# Nanobody substitutions at a loop-rich site on an IS200/IS605 family transposase

A protein surface built mostly from loops poses a mixed chemical problem. Exposed backbone groups need hydrogen-bond partners to replace the water they lose, while nonpolar side chains, often close to charged ones, need a snug cover. The site examined here, on a bacterial IS200/IS605 family transposase, was of this kind. No binding was measured, and all structures and outcomes below are computational predictions.

Target sequence: MREPYTQLYVHLVWATWDRLPLITPKLEPRIYAAIAEKCREHKCLPIAIGGTEDHTHLLTRFHTTTAIATLVKEVKGSSSHLVTHAIMPGAFFKWQGAYGAFTIRKSEVPTVKAYIENQKQHHAENRLFPELEEVFVQDEE

Starting nanobody: QVQLQESGGGLVQAGGSLRLSCAVSGIPVSLLIMYWYRQAPGKQRELVAIIVKDGRTKYADSAKGRFTISRDNTKNTVYLQMDNLKPEDTAVYYCNAVYEESQYWGQGTQVTVSS

In silico complex, binder last:
């Protein structure tokens, strides 16, 4: 079957359970590597991964057959399992159950990539793109 | 070289209180994420409470309102104050410390709550 022409980019953001600072400097590169590998297994191209001790951003190109919710479940599951079963067996590491997902134009990919790759500095200087930091929608009144 | 030693367990009647201590050596407790777990016979180890480096705490549903985790940096010790104890709180209680990608466990202290 012929492959479609697509330019499908999604920015995903999710937090640790209760935003606890569970992502230590030594865990971070291992968590990010697990996320990137899971993206590739689902035919998605990871463009940038970044974050702080309490949340993670992923900018990825999507394949037409991959559901956003499926990819998020798989990257969360794979990375938490790596920590709790291989790196620190039996230790607590848990993601919050929600995420933010935002479509990104191809022309904006370099800007969003730079934002993700400098997350710690952006948060330290309070220079944020507020829409890209939303993980939860609070209970509606 | 990092060592954790629990103490303060024992037998207590339902409705009573105990304070568990986890003495840490080899690293300042302020650098750690500290956990209390418990394991009843025949059951899986379950999380009870967390205190992170900046002092924020979180509790399992079974512990909320009854248990309090705290930390004393000068004594390099973490505590679990357990109030209004119930027979279902009977378990071996373990402290666990995480520093970077390393973790450390104590040997556990038995808590037995009689009805």
């Amino acid at each position: 079957m012929r492959e479609p022409y697509t330019q499908l980019y999604v920015h995903l953001v999710w937090a640790t359970w209760d935003r606890l600072p569970l992502i230590t400097p030594k865990l971070e590169p291992r968590i990010y590597a697990a996320i990137a590998e899971k993206c590739r297994e689902h035919k998605c191209l990871p463009i940038a991964i970044g974050g702080t001790e309490d949340h993670t951003h992923l900018l990825t190109r999507f394949h037409t057959t991959t559901a956003i919710a499926t990819l998020v479940k798989e990257v969360k599951g794979s990375s938490s399992h790596l920590v709790t079963h291989a790196i620190m067996p039996g230790a607590f590491f848990k993601w919050q159950g929600a995420y933010g997902a935002f479509t990104i134009r191809k022309s904006e990919v370099p800007t969003v990539k730079a934002y993700i790759e400098n997350q710690k500095q952006h948060h330290a200087e309070n220079r944020l793109f507020p829409e890209l930091e939303e993980v939860f929608v609070q209970d509606e009144e | 070289q990092v060592q954790l030693q629990e103490s303060g367990g024992g037998l207590v009647q339902a409705g009573g209180s105990l304070r568990l201590s986890c003495a840490v050596s080899g690293i300042p407790v302020s650098l750690l994420i500290m956990y209390w777990y418990r394991q009843a016979p025949g059951k899986q180890r379950e999380l009870v409470a967390i205190i992170v480096k900046d002092g924020r705490t979180k509790y399992a549903d079974s512990a909320k309102g009854r248990f309090t985790i705290s930390r004393d940096n000068t004594k390099n010790t973490v505590y679990l104050q357990m109030d209004n104890l119930k027979p279902e709180d009977t378990a071996v209680y373990y402290c666990n410390a995480v520093y970077e990608e390393s973790q450390y466990w104590g040997q556990g202290t038995q808590v037995t709550v009689s009805s």

Residues are numbered sequentially along each chain, not by an antibody scheme. Each mutant was built on the best design so far, the incumbent, and compared with it. All substitutions were in the nanobody.

In the starting model, the nanobody's CDR2 lay against target residues W17 to P21. Its CDR3 reached the target's T24, K26, R30 and I87 to P89, while Y35, Y37, L47 and I50 gathered around target F92.

## The CDR3 contacts and the F92 patch

Q103V was disfavored by the calculation. In CDR3, Q103 had rested on target M88 and hydrogen-bonded to the backbone of M88 and P89. Valine has no polar side-chain group, and the mutant could not be placed reliably, suggesting that these bonds mattered in the starting design.

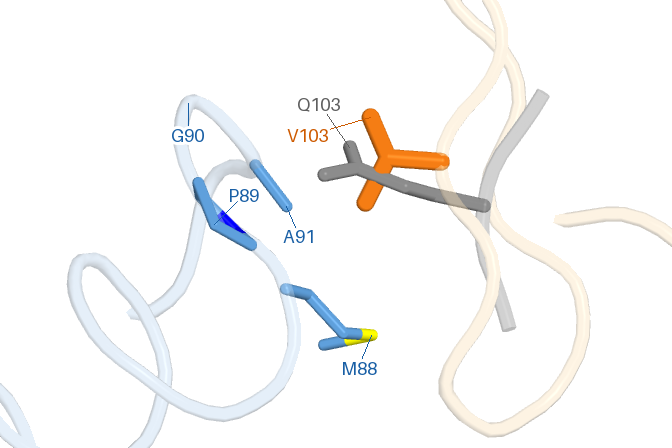
Q103V beside target M88, P89, G90 and A91, with the old side chain in gray, the new one in orange and target residues in blue. Only one of the repeated predictions is pictured each time, with dashes for its possible hydrogen bonds; some don't hold up in repeat predictions, and the text doesn't count them.

R56N/E101L was also disfavored. R56, in CDR2, had hydrogen-bonded to the backbone of target R19, and E101, in CDR3, had touched target K26 and I87 and formed a salt bridge with R30. Asparagine has less reach than arginine and leucine has no charge, but no dependable model emerged to separate their effects.

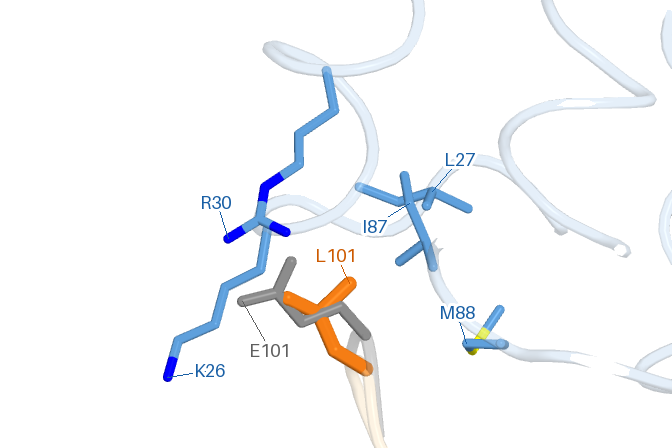
E101L among target K26, L27, R30, I87 and M88.

The calculation strongly disfavored Y35R/R56E/S102N, whose binding mode was uncertain. Y35, in CDR1, had lain against target F92 and bonded to its backbone, whereas S102, in CDR3, had only grazed target M88. Placing a charge beside F92 or reversing the charge that faced the target's R19 backbone could each have been costly.

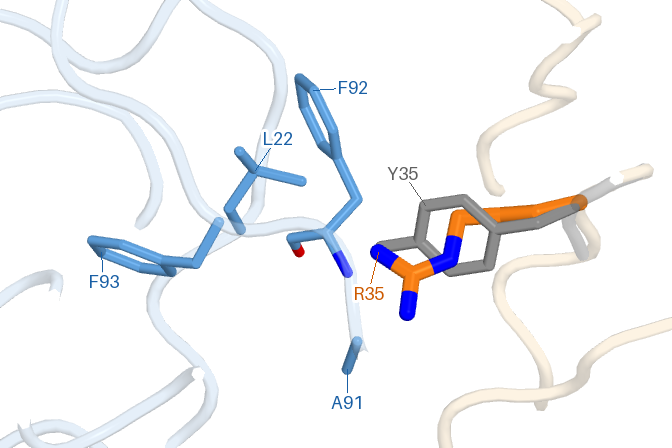
Y35R, overlaid on the earlier design's pose, near target L22, A91, F92 and F93.

Y35T was favored and became the incumbent. The tyrosine's packing and hydrogen bond with target F92 disappeared, and the smaller threonine made no persistent contact in their place. These contacts did not explain the gain, although removing a bulky ring may have let neighboring residues settle more comfortably.

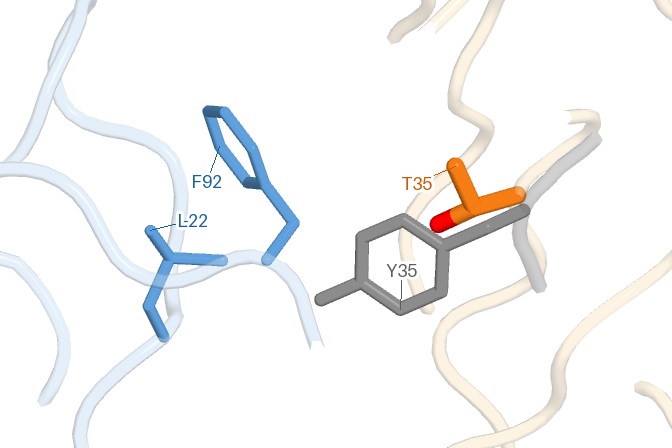
Y35T near target L22 and F92.

## CDR3 along target T24 to R30

E101I left the calculation essentially indifferent and was not retained. Isoleucine gave up the salt bridge to target R30, kept the packing on K26 and L27, and added I87. The nanobody's E100 also gained a hydrogen bond to target T24. These additions apparently offset the lost charge pair.

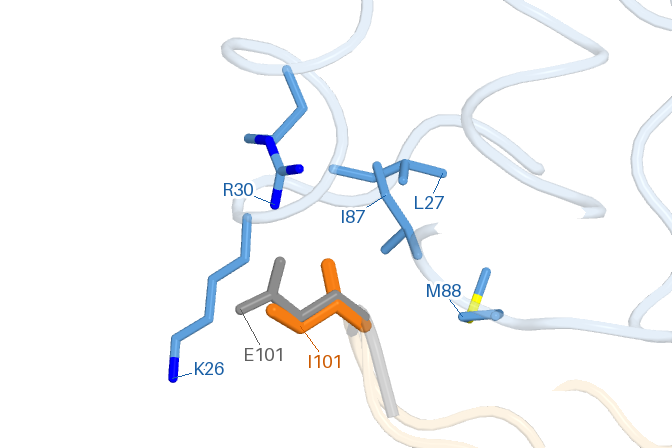
E101I beside target K26, L27, R30, I87 and M88.

E100K/E101Q/S102H was heavily disfavored and yielded no trustworthy complex. E100, in CDR3, had hydrogen-bonded to target T24 and the K26 backbone while touching P25 and K26. Lysine plausibly suited this spot poorly, since it cannot accept a hydrogen bond and would bring positive charge near K26. The loss of E101's salt bridge and the larger side chain at 102 may also have contributed.

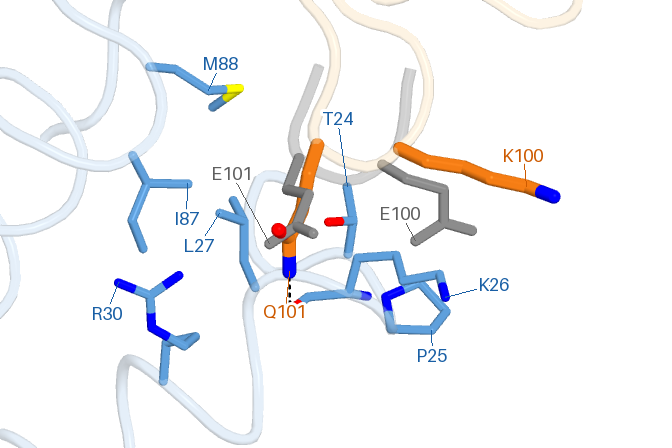
E101Q and E100K with target T24 to L27, R30, I87 and M88.

For E101Y/Q103W, the calculation was strongly unfavorable, and the nanobody's position was unresolved. Large rings replaced both the glutamate paired with target R30 and the glutamine bonded to the target's M88 and P89 backbone. Crowding at either position was a possible cause.

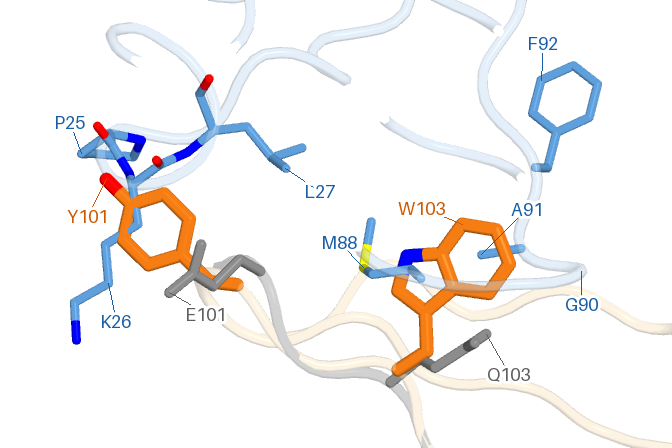
E101Y and Q103W, superposed on the earlier pose, with target P25 to L27, M88 and G90 to F92.

V98R/E100D/E101I was strongly favored, and all three substitutions were carried forward. In CDR3, V98 had only packed against target M88; arginine kept that contact and reached further, hydrogen-bonding to target T24 and the L22 backbone. D100 bonded to target T24 and the backbone of both K26 and L27, while fitting against T24 to K26. Such a short carboxylate is well suited to accepting bonds from backbone NH groups near the start of a helix. I101 traded the R30 salt bridge for packing on target K26, L27, I87 and M88. Because E101I alone had been neutral, the gain probably required R98, D100 or both.

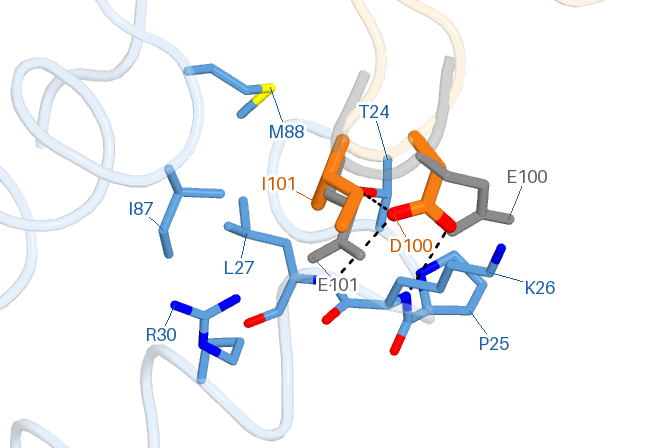
E100D and E101I with target T24 to L27, R30, I87 and M88.

## Contacts along target R19 to L27

I33A/R56K was disfavored by a wide margin and could not be positioned with confidence. I33, in CDR1, had only brushed target P21 and L22, and alanine offered still less surface. Lysine preserved the charge of R56 but lacked its guanidinium group, so it may have been a poorer partner for the target's R19 backbone.

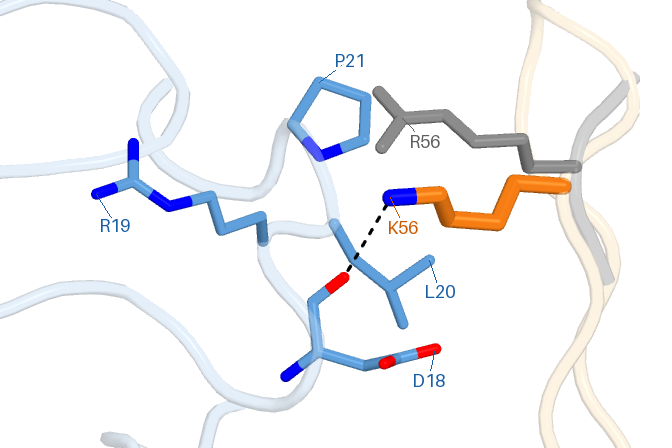
R56K beside target D18, R19, L20 and P21.

D100H on its own was strongly disfavored, leaving no reliable binding mode. It replaced the aspartate bonded to target T24, K26 and L27 with a larger, mostly neutral ring. This single substitution showed that the incumbent was sensitive at position 100, probably because that cluster of hydrogen bonds called for a compact acceptor.

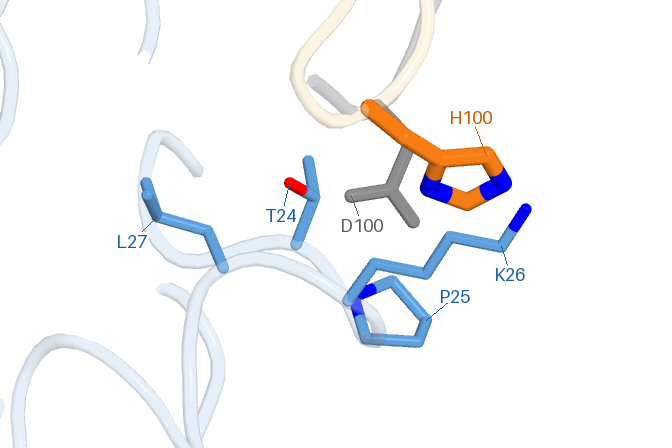
D100H, laid onto the earlier pose, against target T24, P25, K26 and L27.

The calculation weighed heavily against I33L/R56V/Q103Y, and its complex was poorly defined. Leucine reshaped a marginal contact with target P21 and L22, valine could not reproduce R56's bond to the R19 backbone, and tyrosine put a ring where Q103 had met target M88 and P89. Their individual costs could not be separated.

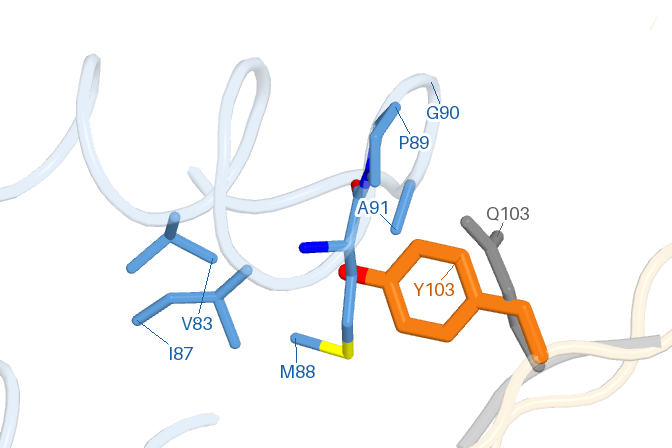
Q103Y, overlaid on the earlier pose, near target V83 and I87 to A91.

V52I/R56L, both in CDR2, was also strongly disfavored, although its contacts could be examined. V52 had packed on target L20 and P21, whereas I52 retained only P21. L56 lost the bond to the R19 backbone and found no lasting partner. Elsewhere, the nanobody's Y37 lost its bond to the target's G90 backbone but gained packing on F92, and I50 gained contact with target L20. The added nonpolar contacts apparently did not repay the losses.

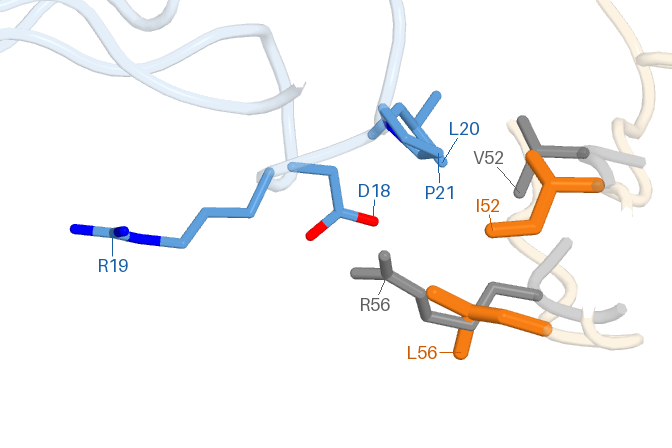
V52I and R56L with target D18, R19, L20 and P21.

## The W17 edge and the M88 loop

Y59L/Q103V was favored by the calculation and replaced the incumbent. Position 59, in CDR2, only skimmed target W17 as either tyrosine or leucine. V103 gave up the bond to the target's P89 backbone and packed on M88 and A91. New packing also appeared between nanobody L47 and target W17, I50 and target L20, and W105 and target G90, suggesting a closer overall fit. Q103V had been disfavored in the starting design, so either Y59L supplied the benefit or the substitutions accumulated since then had changed what position 103 needed.

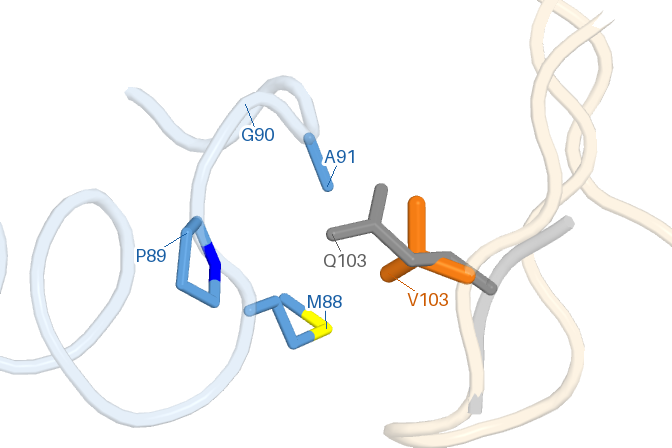
Q103V with target M88, P89, G90 and A91.

R56W/N96Q was markedly disfavored. Tryptophan exchanged the bond to the target's R19 backbone for packing on L20. In CDR3, N96 had scarcely reached target G90 and A91, and the longer glutamine bonded to the G90 backbone and packed on A91. However, nanobody I50 lost contact with target F92, and V103 with A91. The new local contacts seemed to come at the expense of the wider fit.

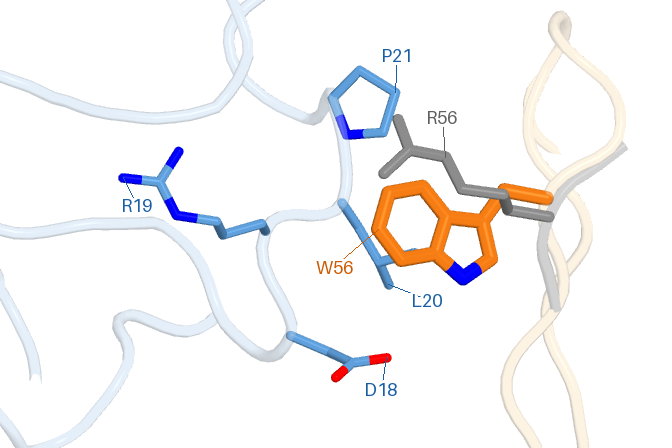
R56W beside target D18, R19, L20 and P21.

## CDR3 between the target's K26 and M88 regions

The calculation sharply disfavored L59W/D100R and found no convincing placement for it. Tryptophan added bulk at the slight contact with target W17. Arginine removed the carboxylate serving target T24, K26 and L27 and put a positive charge near K26, which made it the likelier cause in view of D100H.

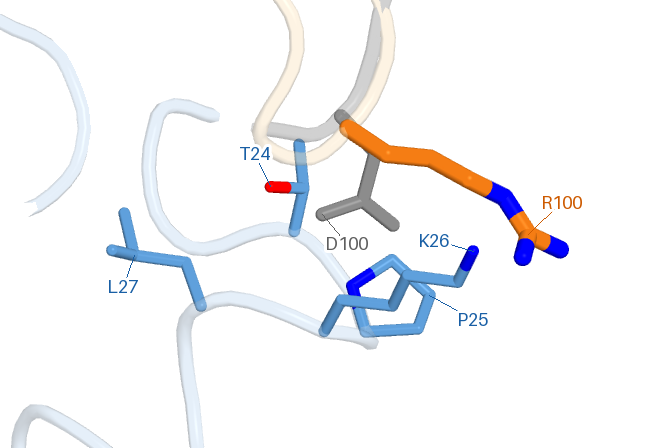
D100R, superposed on the earlier pose, with target T24, P25, K26 and L27.

R98I/D100E was strongly disfavored as well. I98 packed on target M88 and A91 but could not make arginine's hydrogen bonds to L22 and T24. E100 kept the negative charge yet contacted only target K26, losing T24, P25 and L27. The substitutions together undid most of this polar network, suggesting that packing and charge alone could not replace its geometry.

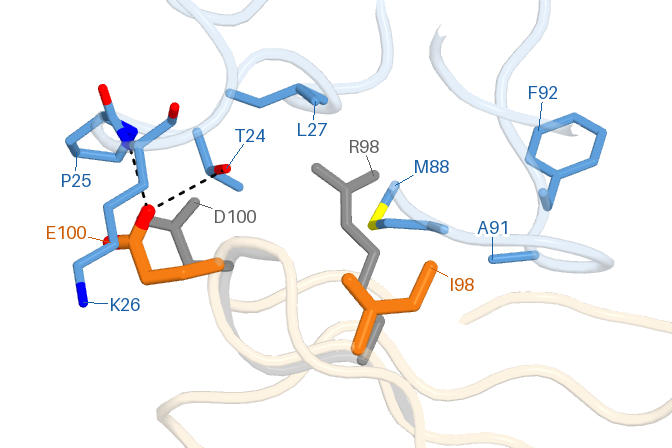
D100E and R98I with target T24 to L27, M88, A91 and F92.

N96R/I101R was disfavored by a large margin, with no credible pose. One arginine replaced an asparagine at the fringe of target G90 and A91, and the other replaced the isoleucine nestled against target K26, L27, I87 and M88. Positive charge at this largely nonpolar patch, near target K26 and R30, was a plausible liability, as was crowding at 96.

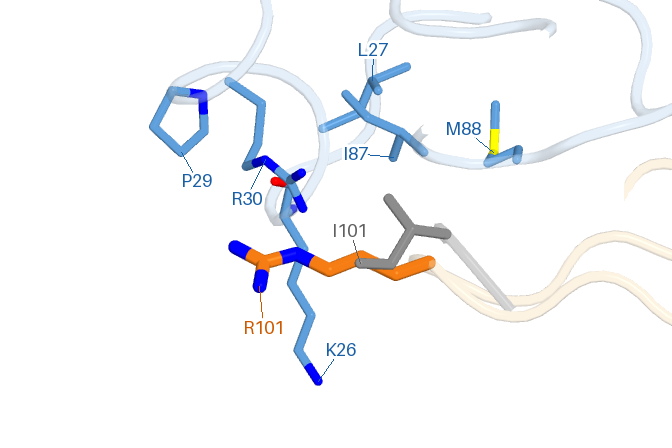
I101R, laid onto the earlier pose, among target K26, L27, P29, R30, I87 and M88.

## What the predictions favor at this site

The best design carried Y35T/Y59L/V98R/E100D/E101I/Q103V. It was strongly favored over the starting nanobody, and its interface was predicted with confidence.

Final nanobody: QVQLQESGGGLVQAGGSLRLSCAVSGIPVSLLIMTWYRQAPGKQRELVAIIVKDGRTKLADSAKGRFTISRDNTKNTVYLQMDNLKPEDTAVYYCNARYDISVYWGQGTQVTVSS

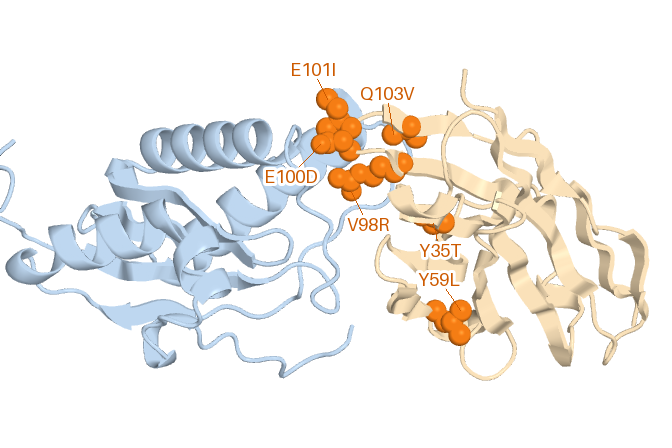
The final complex, with the target in pale blue, the nanobody in pale orange and the side chains that differ from the start as orange spheres.

The predictions favored polar side chains of the right length facing the target's backbone. These were a short carboxylate at nanobody position 100 for target T24, K26 and L27, a long donor at 98 for target L22 and T24, and arginine at 56 for target R19. Every mutant that replaced R56 was disfavored, though each carried other substitutions. Nanobody Y37, bonded to the target's G90 and F92 backbone, and K58, salt-bridged to target D18 and E140, also carried the modelled interface but were never varied.

Around these polar anchors, the favored design placed moderately sized aliphatic side chains. I101 and V103 covered the target's L27, I87, M88 and A91, while L47, I50 and V52 covered its W17, L20, P21 and F92, and the larger W105 rested on target G90. Threonine was preferred to tyrosine at 35, the salt bridge to target R30 was dispensable, and valine at 103 was favored only in a later design alongside Y59L.

The predictions argued most directly against replacing D100. With less certainty, because these changes came in combination, they also argued against positive charge at 100 or 101, aromatic rings at 101 or 103, longer side chains at 96, and trading the hydrogen bonds of R56 or R98 for nonpolar packing.